A nanobody against ribosomal protein L23a

The starting design was a 124-residue nanobody that lay across a helical face of ribosomal protein L23a and along a neighbouring strand, making most of its contacts through CDR2. Nothing was measured: every structure and effect on binding here was computed. Numbering is sequential along each chain and follows no antibody scheme.

Target sequence: MKKIEDNNTLVFIVDVKANKHQIKQAVKKLYDIDVAKVNTLIRPDGEKKAYVCLAPDYDALDVANKIGII

Starting nanobody: QWQLVESGGGLVQAGGSLRLSCTASGRIDDDILMGWYRQTAGNEREWVAYILMTFLMRYADSVKGRFTISRDNAKNTVYLQMNSLKPEDTAVYYCAAYDIRRNRGFPASDAYSWGQGTPVTVSS

This is the structural model for those sequences.
């Protein structure tokens, strides 16, 4: 998993209709972690990305590595 | 516990496309993580993509921009659209399902329900 920035952040592809609250709750549920904030960006091609910043007691690199275990 | 049936695999030329389908016997709702893995002979299964709910997706770097995961909860089906296929994509593709309510934290791989796999061969 590639992090966009070294600021404890995970990157997801999301449906354009998804709002920040839905994304935050889904990520918290999926990884059982605390999310500090969510920023979204819609690319010119219509793809929406979510930049999910984790709370300081969680490490995005550790969380990203666990994804590959599923 | 889900029974999962994959379909859509086959032989395709490099640069071509395939769409895989995975139909579940159990209900797919917002708490079921659905994903695709692939495996070549002598290697461990490699994660390809997952989707939670209908809107939260992630992809392995090796397939990003070429593969798209989606799901239709009304049909209990998850899809993997594979475009711009390369010989390196040759593998048996497995559908996986995981109920995030029943497990603590992010899952160990042996907690998943798995399909039987659908072979994909990409010829050069």
């Amino acid at each position: 998993m590639k992090k966009i920035e070294d600021n404890n952040t995970l990157v997801f592809i999301v449906d354009v209709k998804a709002n920040k609250h839905q994304i935050k709750q889904a990520v918290k549920k999926l990884y059982d972690i605390d999310v500090a904030k969510v920023n979204t960006l819609i690319r010119p091609d219509g793809e929406k990305k979510a930049y999910v910043c984790l709370a300081p007691d969680y490490d995005a690199l550790d969380v990203a590595n666990k994804i590959g275990i599923i | 516990q889900w029974q999962l049936v994959e379909s859509g695999g086959g032989l395709v030329q490099a640069g071509g496309s395939l769409r895989l389908s995975c139909t579940a016997s159990g209900r797919i709702d917002d708490d079921i993580l659905m994903g695709w893995y692939r495996q070549t002979a002598g290697n461990e299964r490699e994660w390809v993509a997952y989707i939670l709910m209908t809107f939260l997706m992630r992809y392995a770097d090796s397939v990003k921009g070429r593969f798209t995961i989606s799901r239709d909860n009304a049909k209990n089906t998850v899809y993997l659209q594979m475009n711009s296929l390369k010989p390196e994509d040759t593998a048996v593709y497995y559908c996986a399902a995981y109920d995030i309510r029943r497990n603590r934290g992010f899952p160990a791989s042996d907690a998943y329900s798995w399909g039987q796999g659908t072979p994909v061969t990409v010829s050069s």

Binder F55 and M57 formed backbone hydrogen bonds with target D15 and I13, while binder R58 and Y59 rested on the strand at F12 and I13. Binder L33, Y50, L52, M53, L56 and I100 together covered a helical patch around target A26, V27 and L30. Binder Y50 also hydrogen-bonded to target Y31, binder D31 formed a salt bridge with target K29, and binder W47 and F106 met target I67.

The first design carried P107→R in CDR3, which improved predicted affinity for the target. The proline had made no consistent contact, whereas the arginine lay against target G68. Binder R58 lost contact with target I67, and binder F106 with target K66, but the arginine's reach, or a freer loop backbone, apparently outweighed this. The design became the current lead.

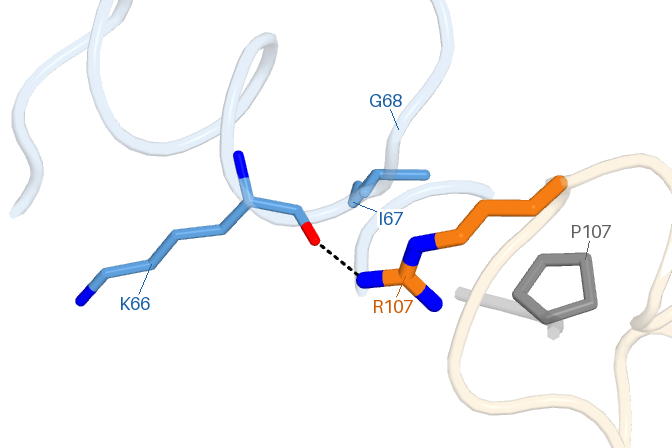
P107→R near target K66, I67 and G68, with the old binder laid onto the new pose, the old side chain gray, the new one orange and target residues blue. In every panel, a dashed line is a polar contact in that particular model; the text counts only contacts that most of the models share.

Where T54→N/I100→Q was made, predicted affinity fell far below that of the current lead. In CDR2, T54 had only grazed target D15, while I100 in CDR3 had rested against target K29. The variant could not be placed reliably on the target. Losing a nonpolar contact along the lysine side chain may have hurt, but the mutations were not separated.

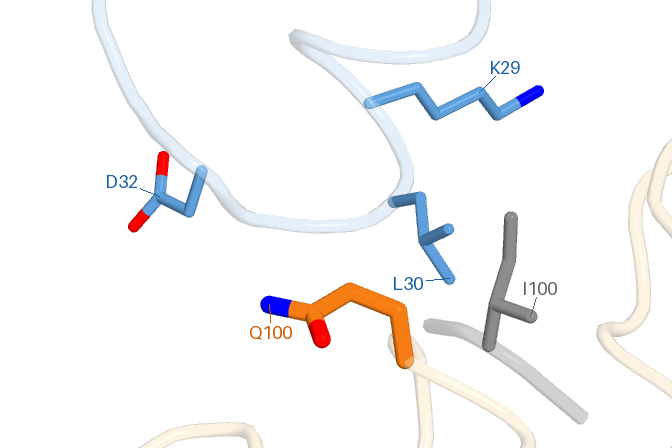
I100→Q with target K29, L30 and D32.

For L52→D in CDR2, the prediction flagged affinity as sharply down. The leucine had covered target A26 and L30, and with aspartate no dependable binding arrangement emerged. A carboxylate is costly to strip of water, and this nonpolar patch probably offered nothing in return.

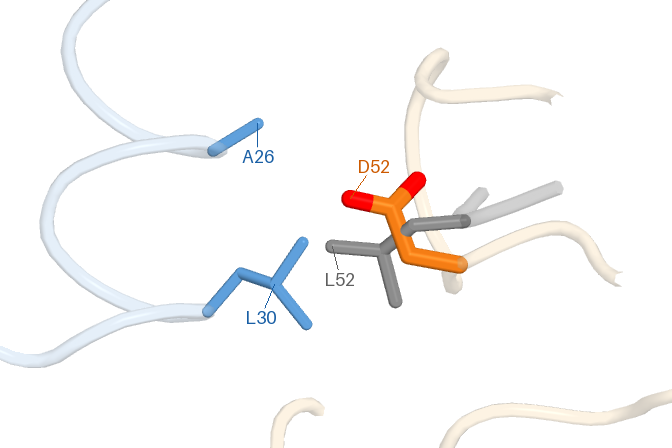
L52→D with target A26 and L30.

The pair L33→I/Y50→N greatly weakened predicted affinity. Binder L33 in CDR1 and Y50 in CDR2 had both touched target L30, and the tyrosine had also reached I69 and hydrogen-bonded to Y31. The new complex was too uncertain to interpret. Asparagine is much shorter than tyrosine and might not span that space, although this design alone could not apportion the loss.

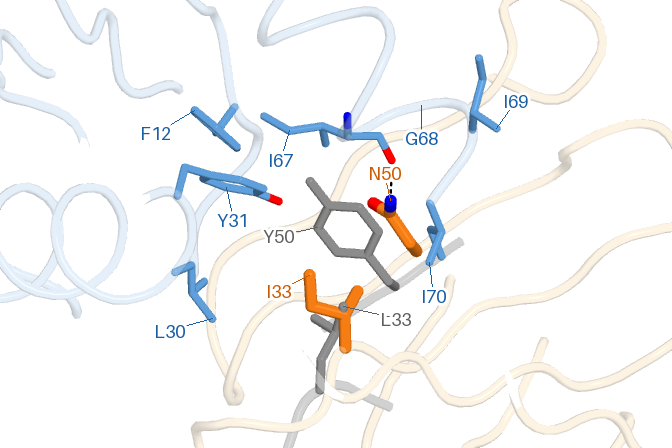
L33→I/Y50→N with target residues including L30, Y31 and I69.

With L33→M/R101→Y, the binder's modelled affinity dropped steeply. Binder L33 had leaned on target L30, while R101 in CDR3 had no regular partner. One mutation made a contact residue more flexible and the other exchanged a charge for a ring, but without a trustworthy structure neither could be singled out.

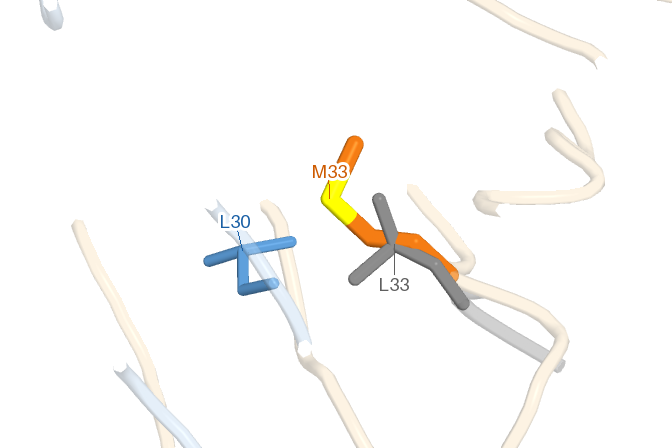
L33→M with target L30.

The prediction for D30→Y/L56→F marked affinity as far lower. Binder D30 in CDR1 had merely brushed target K29, whereas L56 in CDR2 had nestled among target F12, A26 and V27, between strand and helix. Phenylalanine may have crowded that space, but the binder's placement was unresolved, and the CDR1 mutation could also have contributed.

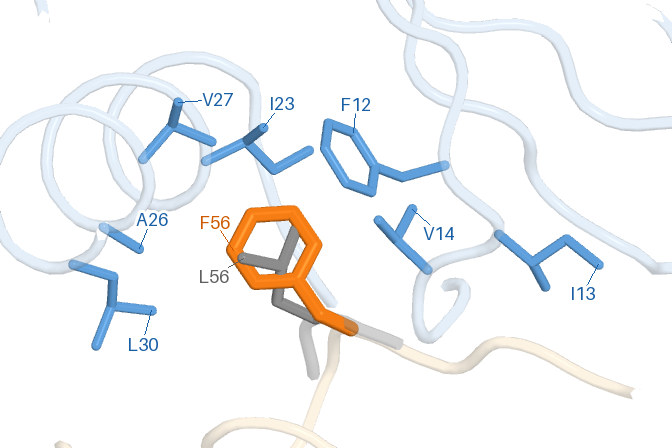
L56→F with target residues including F12, A26 and V27.

The single mutation T54→K weakened predicted affinity for the target. The threonine's faint contact with target D15 went, and the lysine found no lasting partner, although binder F55 gained contact with target I23. These small shifts did not clearly explain the decline.

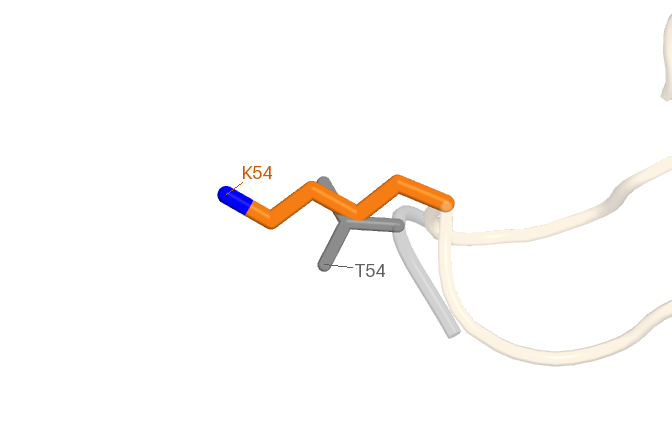
T54→K, with no target residue near enough to be drawn.

Where D30→L was made in the binder, expected affinity slipped. The aspartate had hardly touched target K29, yet the leucine variant had no well-defined position on the target. A negative charge near that lysine may have helped from a distance, or supported the shape of CDR1. Either reading also fitted the earlier design containing D30→Y.

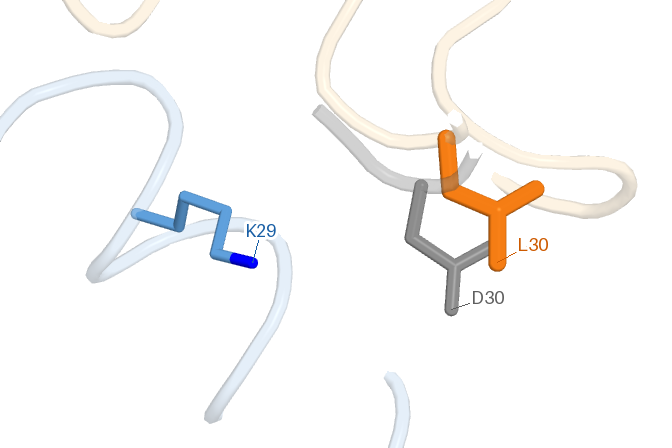
Binder mutation D30→L with target K29.

For M53→Y in CDR2, predicted affinity read about level. Methionine had contacted target A26 and K29, and tyrosine kept only A26. The position seemed to accept a ring without profiting from it, so the current lead retained methionine.

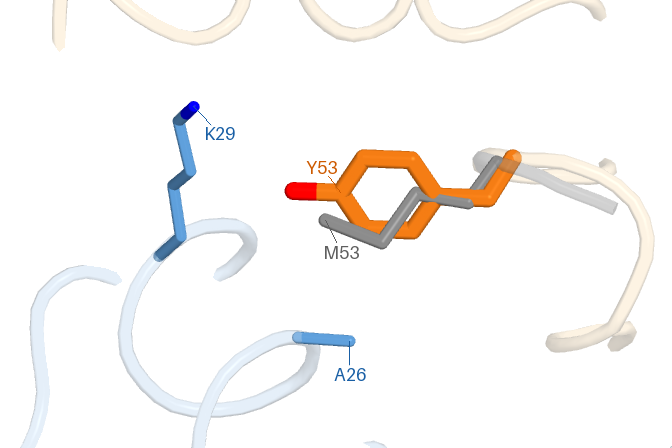
M53→Y with target A26 and K29.

The CDR3 mutation G105→N left predicted affinity much as it was. Glycine had skimmed target I67, and asparagine lightly touched both K66 and I67. Next door, binder R104 gained a hydrogen bond to the target K29 backbone and a contact with Y31. Added contacts need not bring a net benefit, and the mutation was not kept.

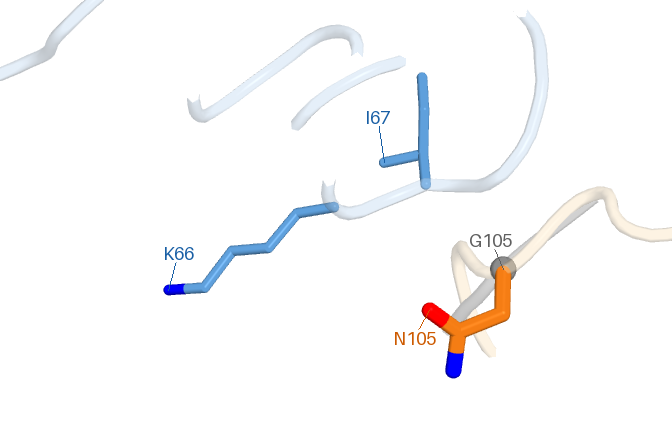
G105→N with target K66 and I67.

Where L33→I was made alone, modelled affinity was essentially preserved. Isoleucine met target L30 as leucine had. Binder K64 reached target I13 and binder R104 bonded to the target K29 backbone, while binder M53 lost its contact with K29. The current lead stayed, but the result suggested that the earlier L33→I/Y50→N loss came from Y50→N, alone or in combination.

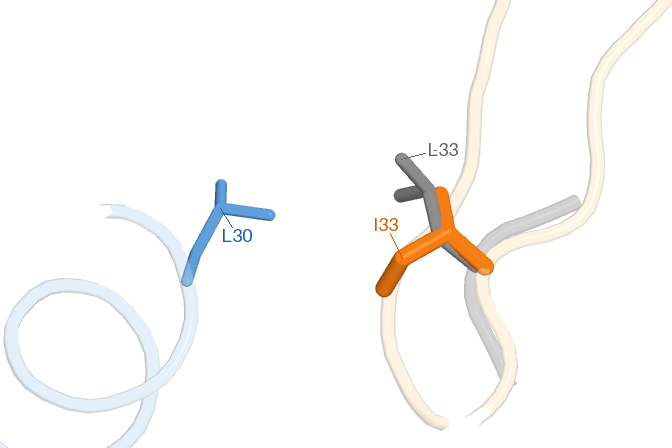
L33→I with target L30.

For R58→Q/F106→L, the prediction flagged affinity as up. In CDR2, glutamine preserved the arginine's hydrogen bond to the target V11 backbone and its contact with F12, and added K3. In CDR3, leucine kept the backbone hydrogen bond and packing with target I67, trading L30 for I69. Binder W47 shifted from target I69 to K3, the backbone of binder Y59 bonded to that same lysine, and binder R104 bonded to the target K29 backbone. Removing a positive charge near K3 may have helped, as may the leucine's fit, but their effects were not separated. Both mutations joined P107→R in the current lead.

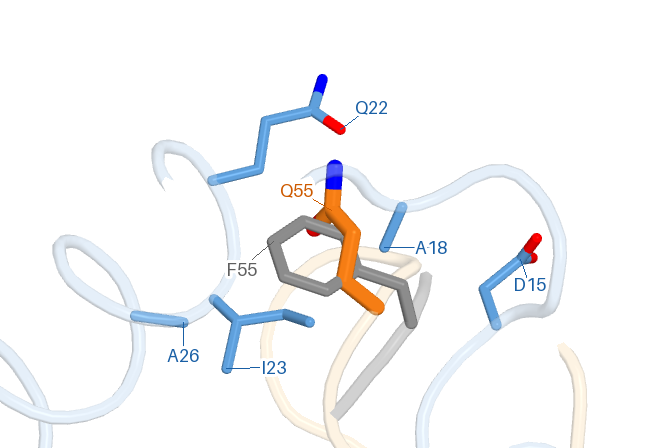
F55→Q with target D15, A18, Q22, I23 and A26.

Immediately before R58→Q/F106→L, the CDR2 pair Y50→W/F55→Q had been tried on the lead carrying only P107→R, and it greatly weakened predicted affinity. Binder Y50 had engaged target L30, Y31 and I69, while binder F55 had spread over target D15, A18, Q22 and A26. No convincing complex emerged. Tryptophan lacks the tyrosine hydroxyl and glutamine lacks a broad nonpolar face, so either could have been responsible. Neither was carried into the R58→Q/F106→L design.

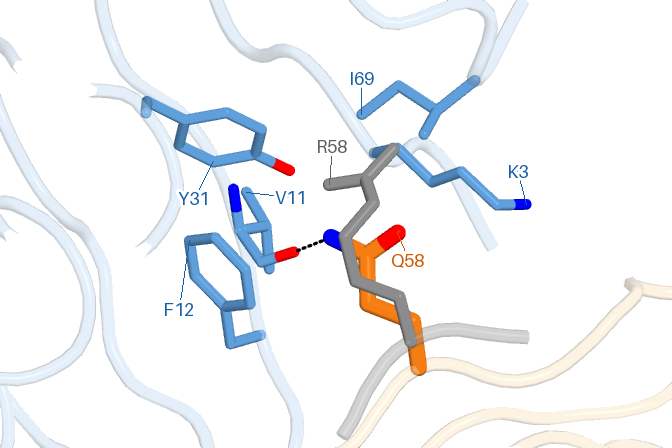
R58→Q with target K3, V11, F12, Y31 and I69.

Where Q58→I was made in the current lead, predicted affinity fell sharply. Isoleucine touched target F12 and I69, but lost K3 and the hydrogen bond to the V11 backbone. Binder W47 and Y59 also let go of target K3, and binder Y50 of target I69. Arginine and glutamine can both donate a side-chain hydrogen bond and isoleucine cannot, which suggested that this position needed a donor.

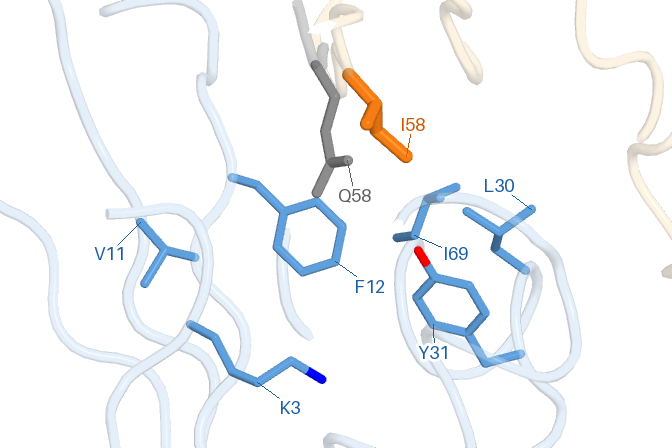
Q58→I with target residues including K3, V11, F12 and I69.

For the reversion R107→P, computed affinity registered as down. In the current lead, arginine lay against target G68 and hydrogen-bonded to the backbone of N65 and K66, whereas proline only grazed I69. Binder Y50, Y59 and R104 also lost contacts with target I69, K3 and Y31, respectively. Exposed carbonyls at a helix end plausibly suited the arginine, which was retained.

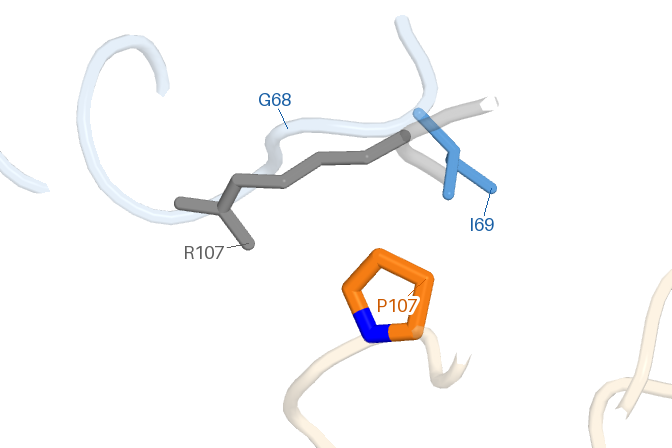
R107→P near target G68 and I69, with the old binder laid onto the new pose.

The CDR2 mutation L52→F improved predicted affinity for the target. Phenylalanine kept the leucine's contacts with target A26 and L30 and extended to K29. Taken with the aspartate result, this suggested that the helical patch rewarded broader nonpolar coverage. The design became the current lead.

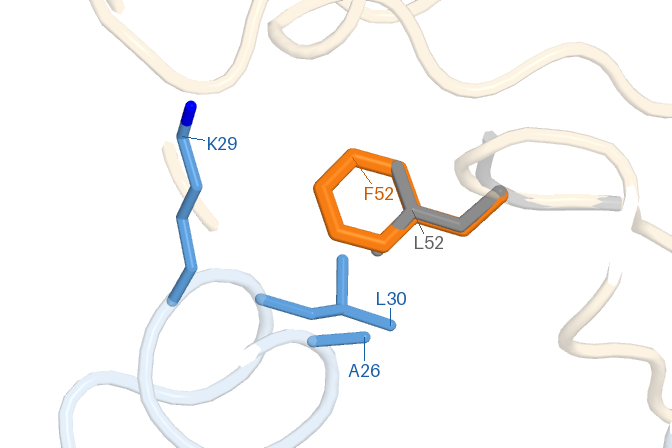
L52→F with target A26, K29 and L30.

Where Y59→I was made in CDR2, expected affinity held roughly steady. Either side chain rested on target I13, although binder Y50 lost contact with target L30 in the variant. Nonpolar contact seemed sufficient here without a ring, and the current lead kept its tyrosine.

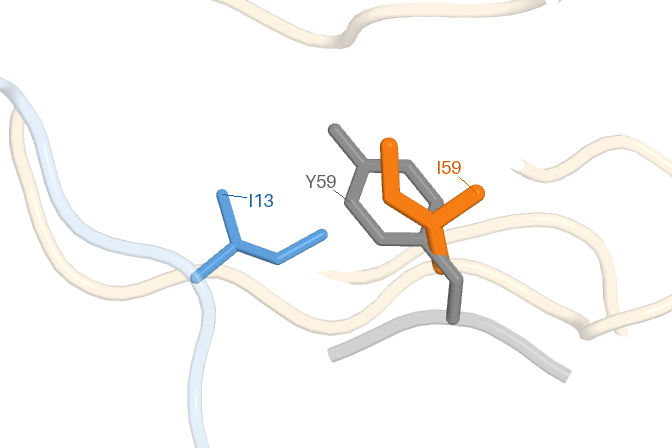
Y59→I with target I13.

The best design overall carried L52→F/R58→Q/F106→L/P107→R. It was predicted to bind far better than the start, and its interface was modelled with confidence.

Final nanobody: QWQLVESGGGLVQAGGSLRLSCTASGRIDDDILMGWYRQTAGNEREWVAYIFMTFLMQYADSVKGRFTISRDNAKNTVYLQMNSLKPEDTAVYYCAAYDIRRNRGLRASDAYSWGQGTPVTVSS

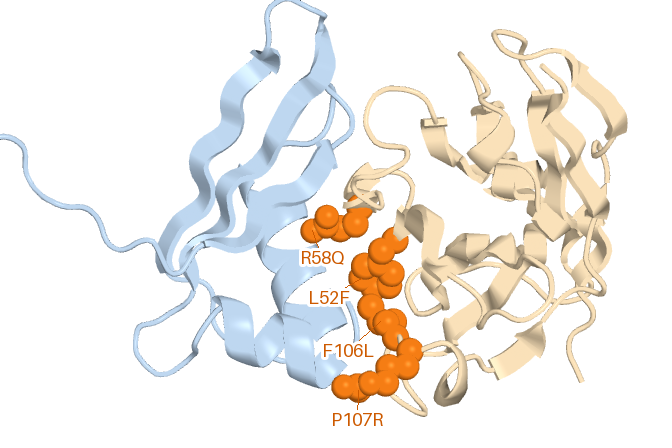
The whole final complex, with the target pale blue, the binder pale orange and side chains that differ from the start as orange spheres.

The predictions favored a binder that covered the target helix around A26, K29 and L30 with nonpolar side chains: phenylalanine at binder position 52, leucine or isoleucine at 33, and methionine or tyrosine at 53. Binder Y50, F55, L56 and I100 completed that surface, though the evidence for keeping them came only from paired mutations. Along the target strand and the loop after it, the favored designs retained backbone hydrogen bonds from binder F55 and M57, a side-chain donor at 58 for the target V11 backbone, and nonpolar bulk at 59. In CDR3, the predictions favored arginine at 107 beside target N65 to G68, and leucine at 106 when paired with glutamine at 58. They argued against putting a negative charge at binder position 52, removing the donor at 58, replacing the aspartate at 30 with a hydrophobic residue, or using lysine at 54 or proline at 107.